The target is a heavy metal transporter from unclassified Methylibium.

Target sequence: MRTPLILATAGLLFMASAQAVTTTKITVNGMVCAFCAQGIEKKLSALPQTRAVYVDLGEKIVAVEAREGQTIDVDKVRAEIKDAGYDVVKVEAIEQSVESLRAAAAKAKKK

Starting antibody Fv, numbered sequentially along each chain: VH: QVQLQESGPGLVKPSETLSLTCTVSGFSISDYYLHWVRQAPGKGLEWLGVIFYSGSTSYNTPFTSRLTISVDTSKNQFSLKLSSVTAADTAVYYCARDYYFRLDHWGQGTLVTVSS VL: EIVLTQSPDFQSVTPKEKVTITCRASQSVDRFLHWYQQKPDQSPKLLIKHASTLESGIPSRFSGSGSGTDFTLTINSLEAEDAATYYCQQTYTKSFTFGQGTKLEIK

The predicted pose of the binder on its target:
């Protein structure tokens, strides 16, 4: 069955030149402090492999998207989160961009 | 080697503006948040405020009308201006580097005396 | 504003003894409480971060405990060089605060 949905998706038009998005999504535990999210974002954004960072401590999420062709140093990210006063609960590699995560979180908070 | 050094006049007249500069070395000022803390003679530590590399600031509430913290990234310096000073502003003034809102490196401190 | 109240204000102790200093917050600061040491005529020095984590290079005789509103700094087997004023600091809110200090003297 040739589904027109697969051929009609804009994703197929970009597959020849696209690199897989590599985001490290980290579930954290700890209370929200006034400036903790900003501090984590600053330090993780400074890592050479980082393209984008999303921090939402209320939702217990830290996500770091790698630059094209780069791999996030998970041990360094883990250390920075612990140094900020948070426990690392789970680490996942996902193909969702930080921009997509931020957008999804914004929609979830409006409902 | 991380270093911070306060500089400025040691004597300021009442009602005038106290102005200090912190010169840093061993790190880029754009990679850290920077704080001012003071200590009146024989008293405890009092946090004054922080400046982010973006130029935005957060000040301790009693100082919001009198305090200005600014940064000059080209000189690797940041500064404090405290207007309308009184004898109560006599203190040792410290600049300090932030690491996750803990002050991991401090300058040596400079005494500023407010006296007519 | 969060007020941090330390106890005692002053303590004179013999070397090798155990010293306990407390810090009480007027409302919860979770684990976002830190301890500093200030020796006479010196700048403050970070000892303990996030209530209980020892800063790199700090002797293991220092330890911290607590969360929420009640925190403790402990010095096991006090050394002569530990004569200093100790401060707690909270960074949970946008207006950081320090405790009033605890001065230790060694006899």
């Amino acid at each position: 069955m040739r589904t027109p949905l697969i051929l009609a998706t804009a994703g197929l038009l970009f597959m020849a030149s696209a690199q897989a998005v590599t985001t490290t999504k980290i579930t954290v535990n700890g209370m929200v402090c006034a400036f903790c999210a900003q501090g984590i974002e600053k330090k993780l954004s400074a890592l050479p492999q980082t393209r984008a960072v999303y921090v939402d401590l209320g939702e217990k999420i830290v996500a770091v998207e790698a630059r094209e062709g780069q791999t996030i140093d998970v041990d360094k990210v883990r250390a920075e989160i612990k140094d900020a006063g948070y426990d690392v609960v789970k680490v996942e590699a996902i193909e969702q961009s930080v921009e997509s995560l931020r957008a999804a979180a914004a929609k979830a908070k409006k409902k | 080697q991380v270093q911070l050094q306060e500089s400025g006049p040691g004597l300021v007249k009442p009602s005038e503006t106290l102005s200090l500069t912190c010169t840093v070395s061993g790190f880029s000022i754009s990679d850290y948040y920077l704080h001012w803390v003071r200590q009146a003679p024989g008293k405890g530590l009092e946090w004054l405020g922080v400046i982010f590399y973006s130029g935005s600031t957060s000040y301790n509430t009693p100082f919001t009308s009198r305090l200005t913290i600014s940064v000059d990234t080209s000189k690797n310096q940041f500064s404090l201006k405290l207007s309308s000073v009184t004898a109560a502003d006599t203190a040792v003034y410290y600049c300090a580097r932030d690491y996750y809102f803990r002050l991991d490196h401090w300058g040596q401190g400079t005494l500023v005396t407010v006296s007519s | 504003e969060i007020v941090l109240t330390q106890s005692p204000d002053f303590q004179s102790v013999t070397p090798k003894e155990k010293v306990t200093i407390t810090c009480r917050a007027s409302q919860s600061v979770d684990r976002f409480l830190h301890w500093y040491q200030q020796k006479p005529d010196q700048s403050p020095k970070l000892l303990i971060k996030h209530a209980s984590t020892l800063e790199s290079g700090i002797p293991s005789r220092f330890s911290g405990s607590g969360s929420g509103t009640d925190f403790t700094l402990t010095i096991n087997s006090l050394e002569a060089e530990d004569a200093a004023t100790y401060y707690c600091q909270q960074t949970y809110t946008k207006s950081f605060t320090f405790g009033q200090g605890t001065k230790l003297e060694i006899k």

Every structure and binding effect described here comes from computation rather than experiment.

## Step 1: heavy-chain F101N

The first replacement puts asparagine in place of heavy-chain F101, a CDR-H3 residue resting against the target's F35. The variant is more likely to bind, by the model, and becomes the incumbent, the design that subsequent replacements build on and must beat. The asparagine still meets F35, so a large aromatic ring seems unnecessary here, though this contact does not explain the gain.

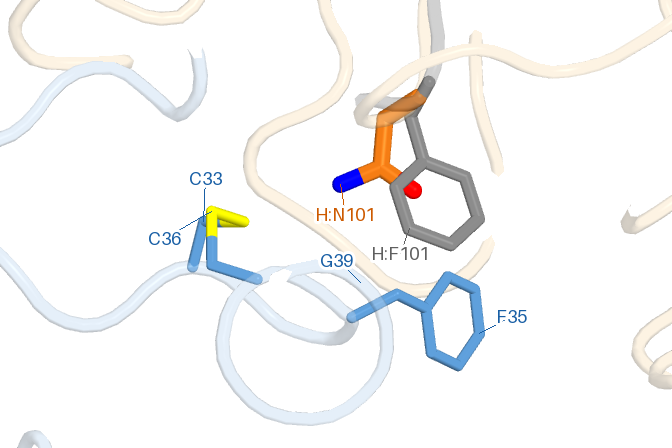
Heavy-chain F101N, with the old side chain in gray, the new one in orange and target residues C33, F35, C36 and G39 in blue. Dashes in these pictures mark polar contacts in a single prediction; the description keeps to bonds found in a majority of the models.

## Step 2: heavy-chain Y33N + F52Y + S54G

In CDR-H1, heavy-chain Y33 lies against target Q38 and hydrogen-bonds to its backbone. In CDR-H2, F52 touches target F35, while S54 has no consistent partner. Replacing all three brings a large predicted loss, and the incumbent stays. The model cannot place the variant reliably on the target, and the blame cannot be pinned on any one replacement.

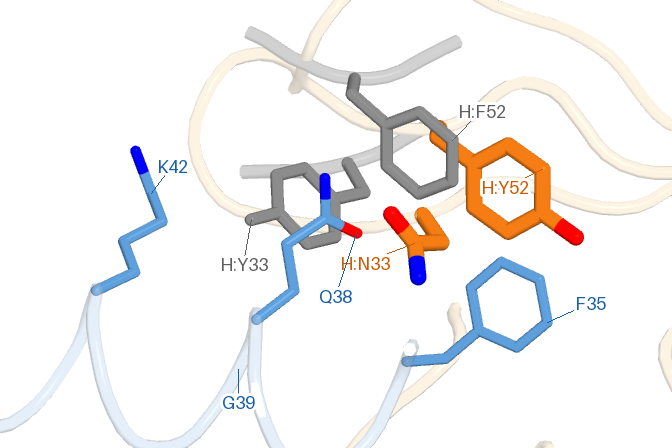
Heavy-chain Y33N + F52Y with target F35, Q38, G39 and K42.

## Step 3: light-chain K94D

Light-chain K94 in CDR-L3 leans on target A34 and F35. Switching it to aspartate is predicted to impair binding severely, so the lysine remains. No dependable bound structure emerges. Aspartate both shortens the side chain and reverses its charge, and may be a poor substitute for lysine's long hydrocarbon stem beside two nonpolar residues.

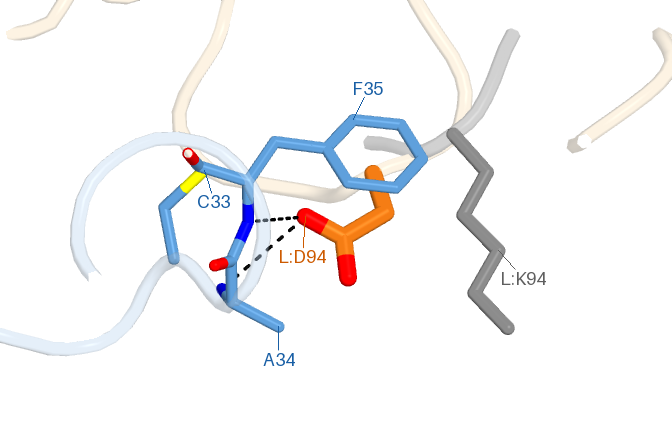
Light-chain K94D beside target C33, A34 and F35.

## Step 4: heavy-chain S58Y

A small CDR-H2 serine touching target F35 becomes a tyrosine. Predicted binding is essentially unchanged, and the incumbent keeps its serine. The tyrosine meets the same target residue, which suggests there is room for a ring here but little reward for one.

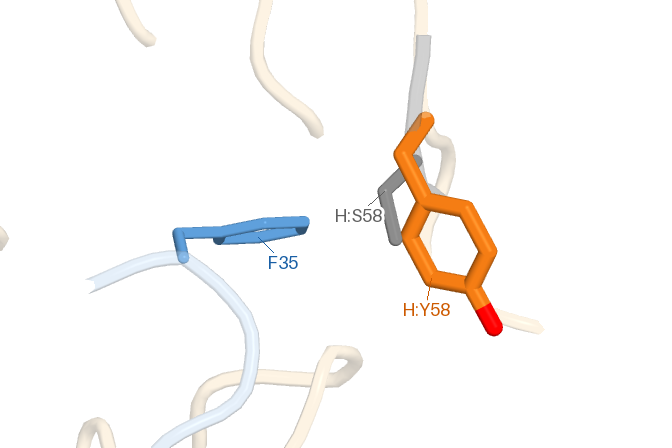
Heavy-chain S58Y with target F35.

## Step 5: light-chain T93S

This replacement removes a methyl group from light-chain T93, a CDR-L3 residue that only grazes target A34. By the model, the variant is about as likely to bind as the incumbent, and it is not adopted. Serine makes equally faint contact, so the methyl probably contributes little.

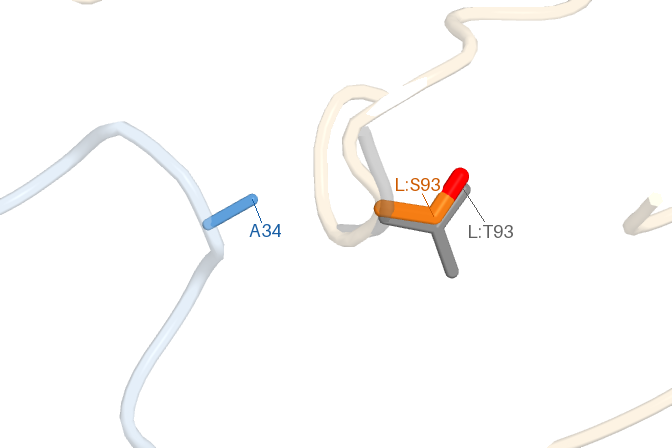
Light-chain T93S near target A34.

## Step 6: heavy-chain Y33D + Y53L + N101F

Each heavy-chain CDR receives a replacement. Beforehand, Y33 touches target Q38 and bonds to its backbone, Y53 lies against target K42, and N101, which now reverts to phenylalanine, meets target F35. The model finds the combination far less likely to bind, and it is dropped.

The variant has no trustworthy placement to inspect. Undoing step 1 may account for some of the loss, as may removing two tyrosines from beside the target helix, but their effects cannot be separated.

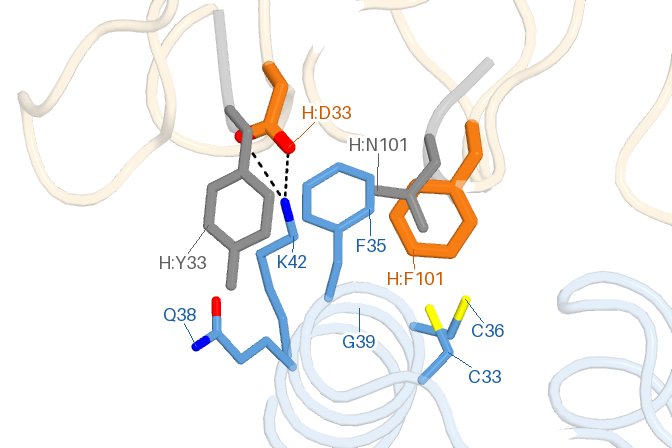
Heavy-chain Y33D + N101F with target C33, F35, C36, Q38, G39 and K42.

## Step 7: heavy-chain D31S + Y99F + light-chain F96Y

Heavy-chain D31 in CDR-H1 brushes target K42, and Y99 in CDR-H3 contacts target K43 and D83, hydrogen-bonding to the latter. Light-chain F96 in CDR-L3 sits against target F35. Together the replacements cause a steep predicted loss, leaving the incumbent in place.

How this variant would dock is uncertain. Phenylalanine lacks the hydroxyl that could bond to target D83, while the new light-chain tyrosine adds one near a nonpolar contact. Either could hurt, but neither is tested alone.

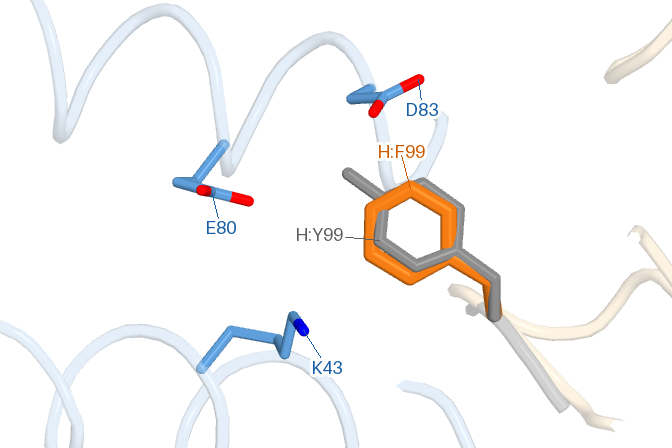
Heavy-chain Y99F with target K43, E80 and D83.

## Step 8: heavy-chain Y100N

Heavy-chain Y100 in CDR-H3 touches target G39, I40, K43, D83 and A84, and hydrogen-bonds to E80. Asparagine here is predicted to impair binding greatly, so the tyrosine stays. The model no longer settles on a bound arrangement. The likely reason is reach: tyrosine bridges two helical stretches of the target, a space that a short amide would struggle to fill.

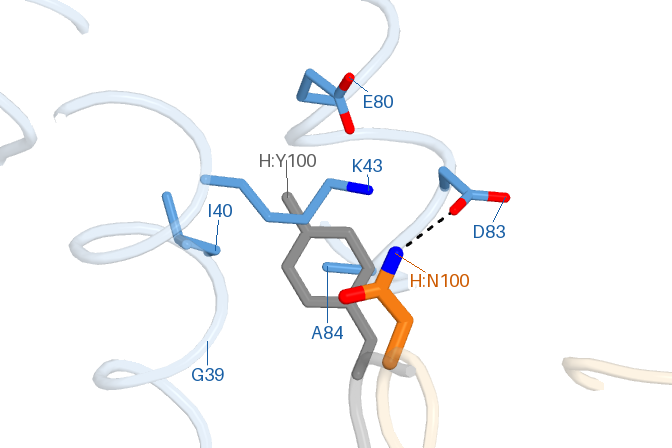
Heavy-chain Y100N among target G39, I40, K43, E80, D83 and A84.

## Step 9: heavy-chain Y99H

Histidine replaces the neighboring CDR-H3 tyrosine, which rests on target K43 and D83 and hydrogen-bonds to D83. The result is a predicted gain, and Y99H joins F101N in the incumbent. Histidine gives up the packing but keeps a hydrogen bond to target D83. A compact polar ring may suit these charged surroundings better than a bulkier one.

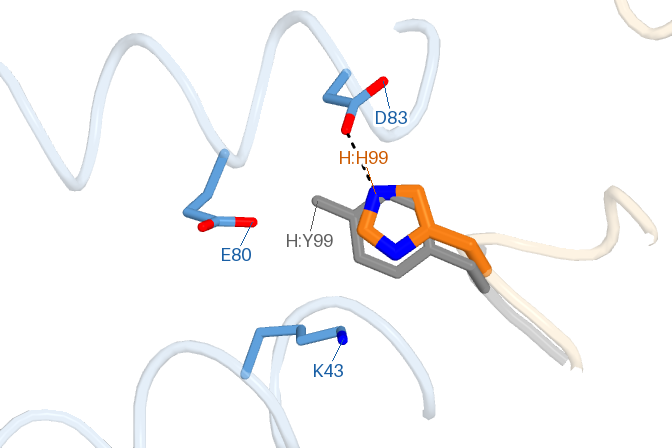
Heavy-chain Y99H with target K43, E80 and D83.

## Step 10: light-chain K94D

The replacement from step 3 returns on the updated incumbent, where light-chain K94 still lies against target A34 and F35. Again the predicted loss is large, and lysine is retained.

This time there is a structure to read. Aspartate keeps both contacts and even adds a hydrogen bond to the backbone of target A34. Other contacts shift: some form, but heavy-chain Y100 stops packing against target E80, and light-chain D30 and R31 lose their packing with target M31 and G85, respectively. The wider disturbance may outweigh the new bond.

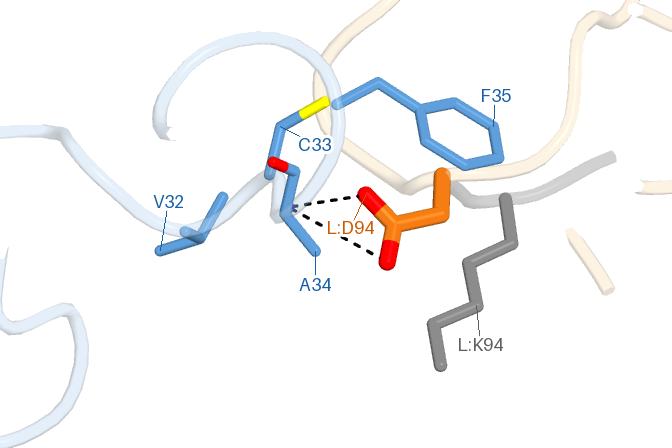
Light-chain K94D with target V32, C33, A34 and F35, the old binder superimposed on the new pose.

## Step 11: heavy-chain Y33W

Heavy-chain Y33 now touches target K42 while hydrogen-bonding to the backbone of Q38. With tryptophan in its place, the design is much less likely to bind, by the model, and is set aside. The larger ring contacts target F35 and Q38, and heavy-chain N101 gains a bond to the backbone of target A34. Both of the tyrosine's interactions disappear, however, suggesting that the extra bulk fits this site poorly.

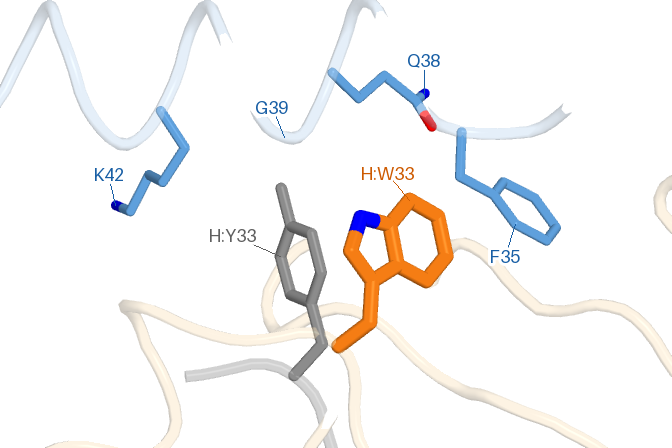
Heavy-chain Y33W beside target F35, Q38, G39 and K42.

## Step 12: heavy-chain Y33N + F52L + light-chain Y92F

Heavy-chain Y33 engages target Q38 and K42, and heavy-chain F52 lies against target F35 and Q38. Light-chain Y92 in CDR-L3 touches target C33 and shares a backbone-to-backbone hydrogen bond with A34. The combination is predicted to improve binding, and all three replacements enter the incumbent.

The asparagine hydrogen-bonds to target Q38, the leucine still meets F35, and the phenylalanine adds M31 to its predecessor's contacts. Elsewhere, heavy-chain D31 gains a salt bridge to target K42, heavy-chain V50 reaches target F35, and heavy-chain Y53 bonds to the backbone of target Q38.

Smaller side chains may let their neighbors settle closer, although no single replacement can claim the credit. Y33N also appears in step 2, so its presence there need not have caused that loss.

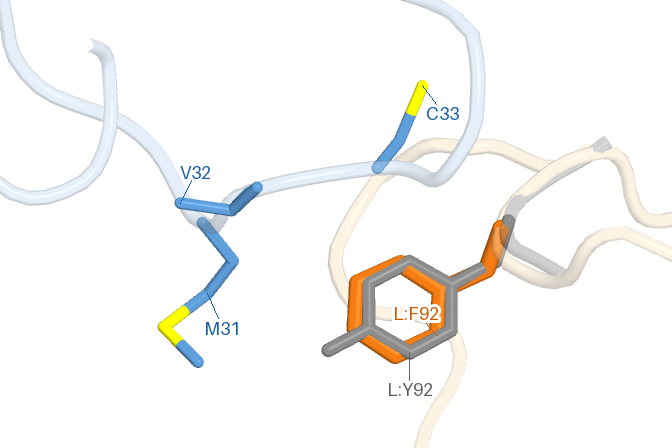
Light-chain Y92F with target M31, V32 and C33.

## Step 13: light-chain T91D

Aspartate replaces a CDR-L3 threonine in glancing contact with target C33. This is a predicted loss, and the threonine stays. The new residue forms a backbone-to-backbone hydrogen bond with target A34, heavy-chain N101 picks up packing against target F35, and light-chain F32 trades target C36 for M31. The cost may come from placing a charge beside a largely nonpolar loop without a salt-bridge partner.

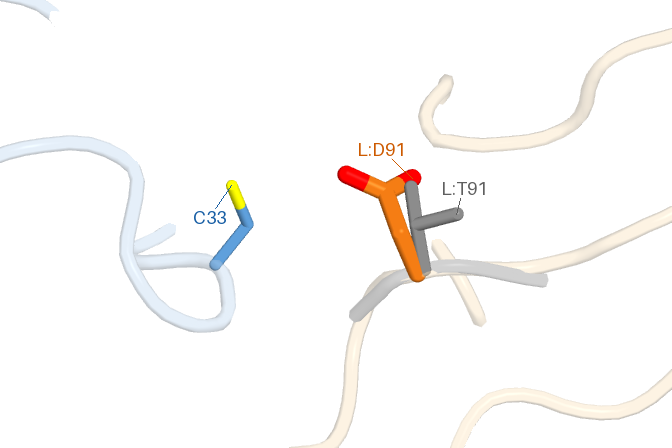
Light-chain T91D near target C33.

## Step 14: heavy-chain Y32E

Heavy-chain Y32 in CDR-H1, which just skims target K43, becomes glutamate. The predicted effect is roughly neutral, so the incumbent stands. Glutamate forms a salt bridge with target K42, but heavy-chain D31 loses its own bridge to that lysine, and heavy-chain Y53 loses its bond to the backbone of target Q38. The new interaction appears merely to substitute for existing ones.

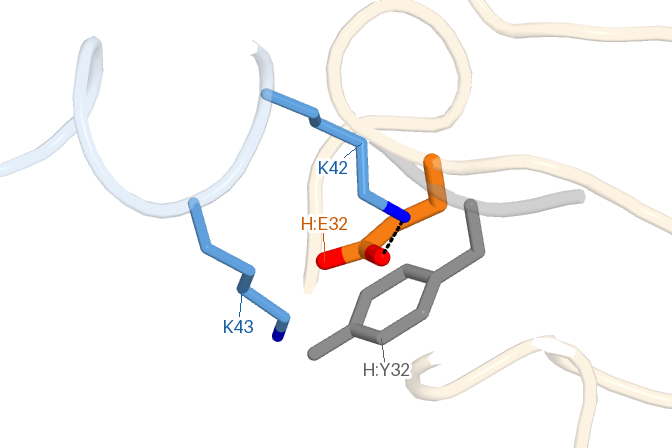
Heavy-chain Y32E with target K42 and K43.

## Step 15: heavy-chain L52Y

The CDR-H2 leucine resting on target F35 becomes tyrosine. By the model, binding is now far less likely, and leucine is kept. No reliable complex is available to explain why. Since both phenylalanine and leucine serve here in incumbents, tyrosine's hydroxyl or added length is a plausible culprit. It may also have contributed to the loss in step 2.

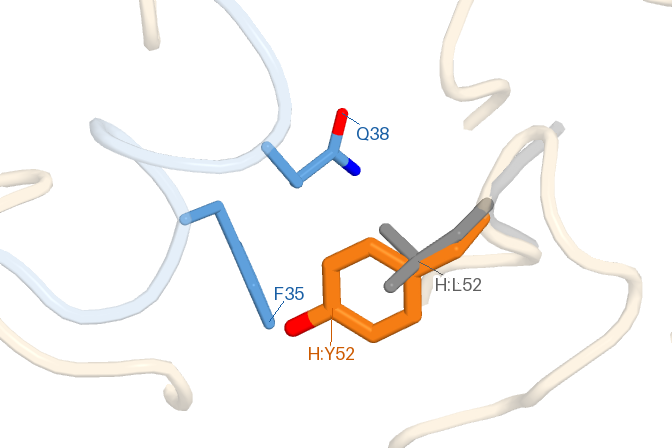
Heavy-chain L52Y with target F35 and Q38, the variant superimposed on the earlier design's pose.

## The resulting design

The best design is the incumbent from step 12, carrying heavy-chain Y33N + F52L + Y99H + F101N and light-chain Y92F. By the model, it is far more likely to bind than the starting antibody, and its interface is predicted with confidence.

Final sequence: VH: QVQLQESGPGLVKPSETLSLTCTVSGFSISDYNLHWVRQAPGKGLEWLGVILYSGSTSYNTPFTSRLTISVDTSKNQFSLKLSSVTAADTAVYYCARDHYNRLDHWGQGTLVTVSS VL: EIVLTQSPDFQSVTPKEKVTITCRASQSVDRFLHWYQQKPDQSPKLLIKHASTLESGIPSRFSGSGSGTDFTLTINSLEAEDAATYYCQQTFTKSFTFGQGTKLEIK

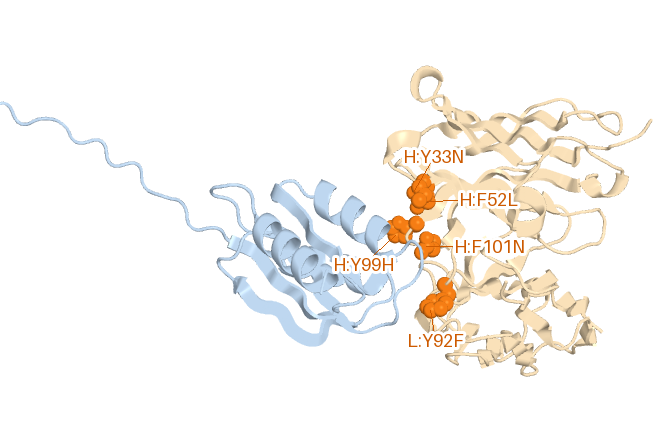
The whole final complex, with the target in pale blue, the binder in pale orange and side chains that differ from the start as orange spheres.

## What this target wants from a binder

The predictions favor mostly nonpolar contact along the target loop from M31 to F35. Heavy-chain V50 and L52 and light-chain K94 and F96 gather around target F35. The rings of light-chain F32 and F92 cover target C33, with F92 also bonding backbone to backbone with target A34.

Against the helices, they favor a large aromatic anchor, heavy-chain Y100, supported by polar side chains. Heavy-chain H99 hydrogen-bonds to target K43 and D83, and heavy-chain N33 and Y53 to target Q38. At heavy-chain position 101, asparagine is preferred to phenylalanine. Complementary charges complete the modelled interface: heavy-chain D31 pairs with target K42, heavy-chain R102 and light-chain K49 with target D83, and light-chain R31 with target D87.

The predictions argue against shrinking heavy-chain Y100 to asparagine, placing tryptophan at heavy-chain position 33 or tyrosine at 52, and introducing aspartate at light-chain position 91 or 94. They also caution against judging a replacement by one new hydrogen bond or salt bridge, which can come at the expense of contacts the binder already has.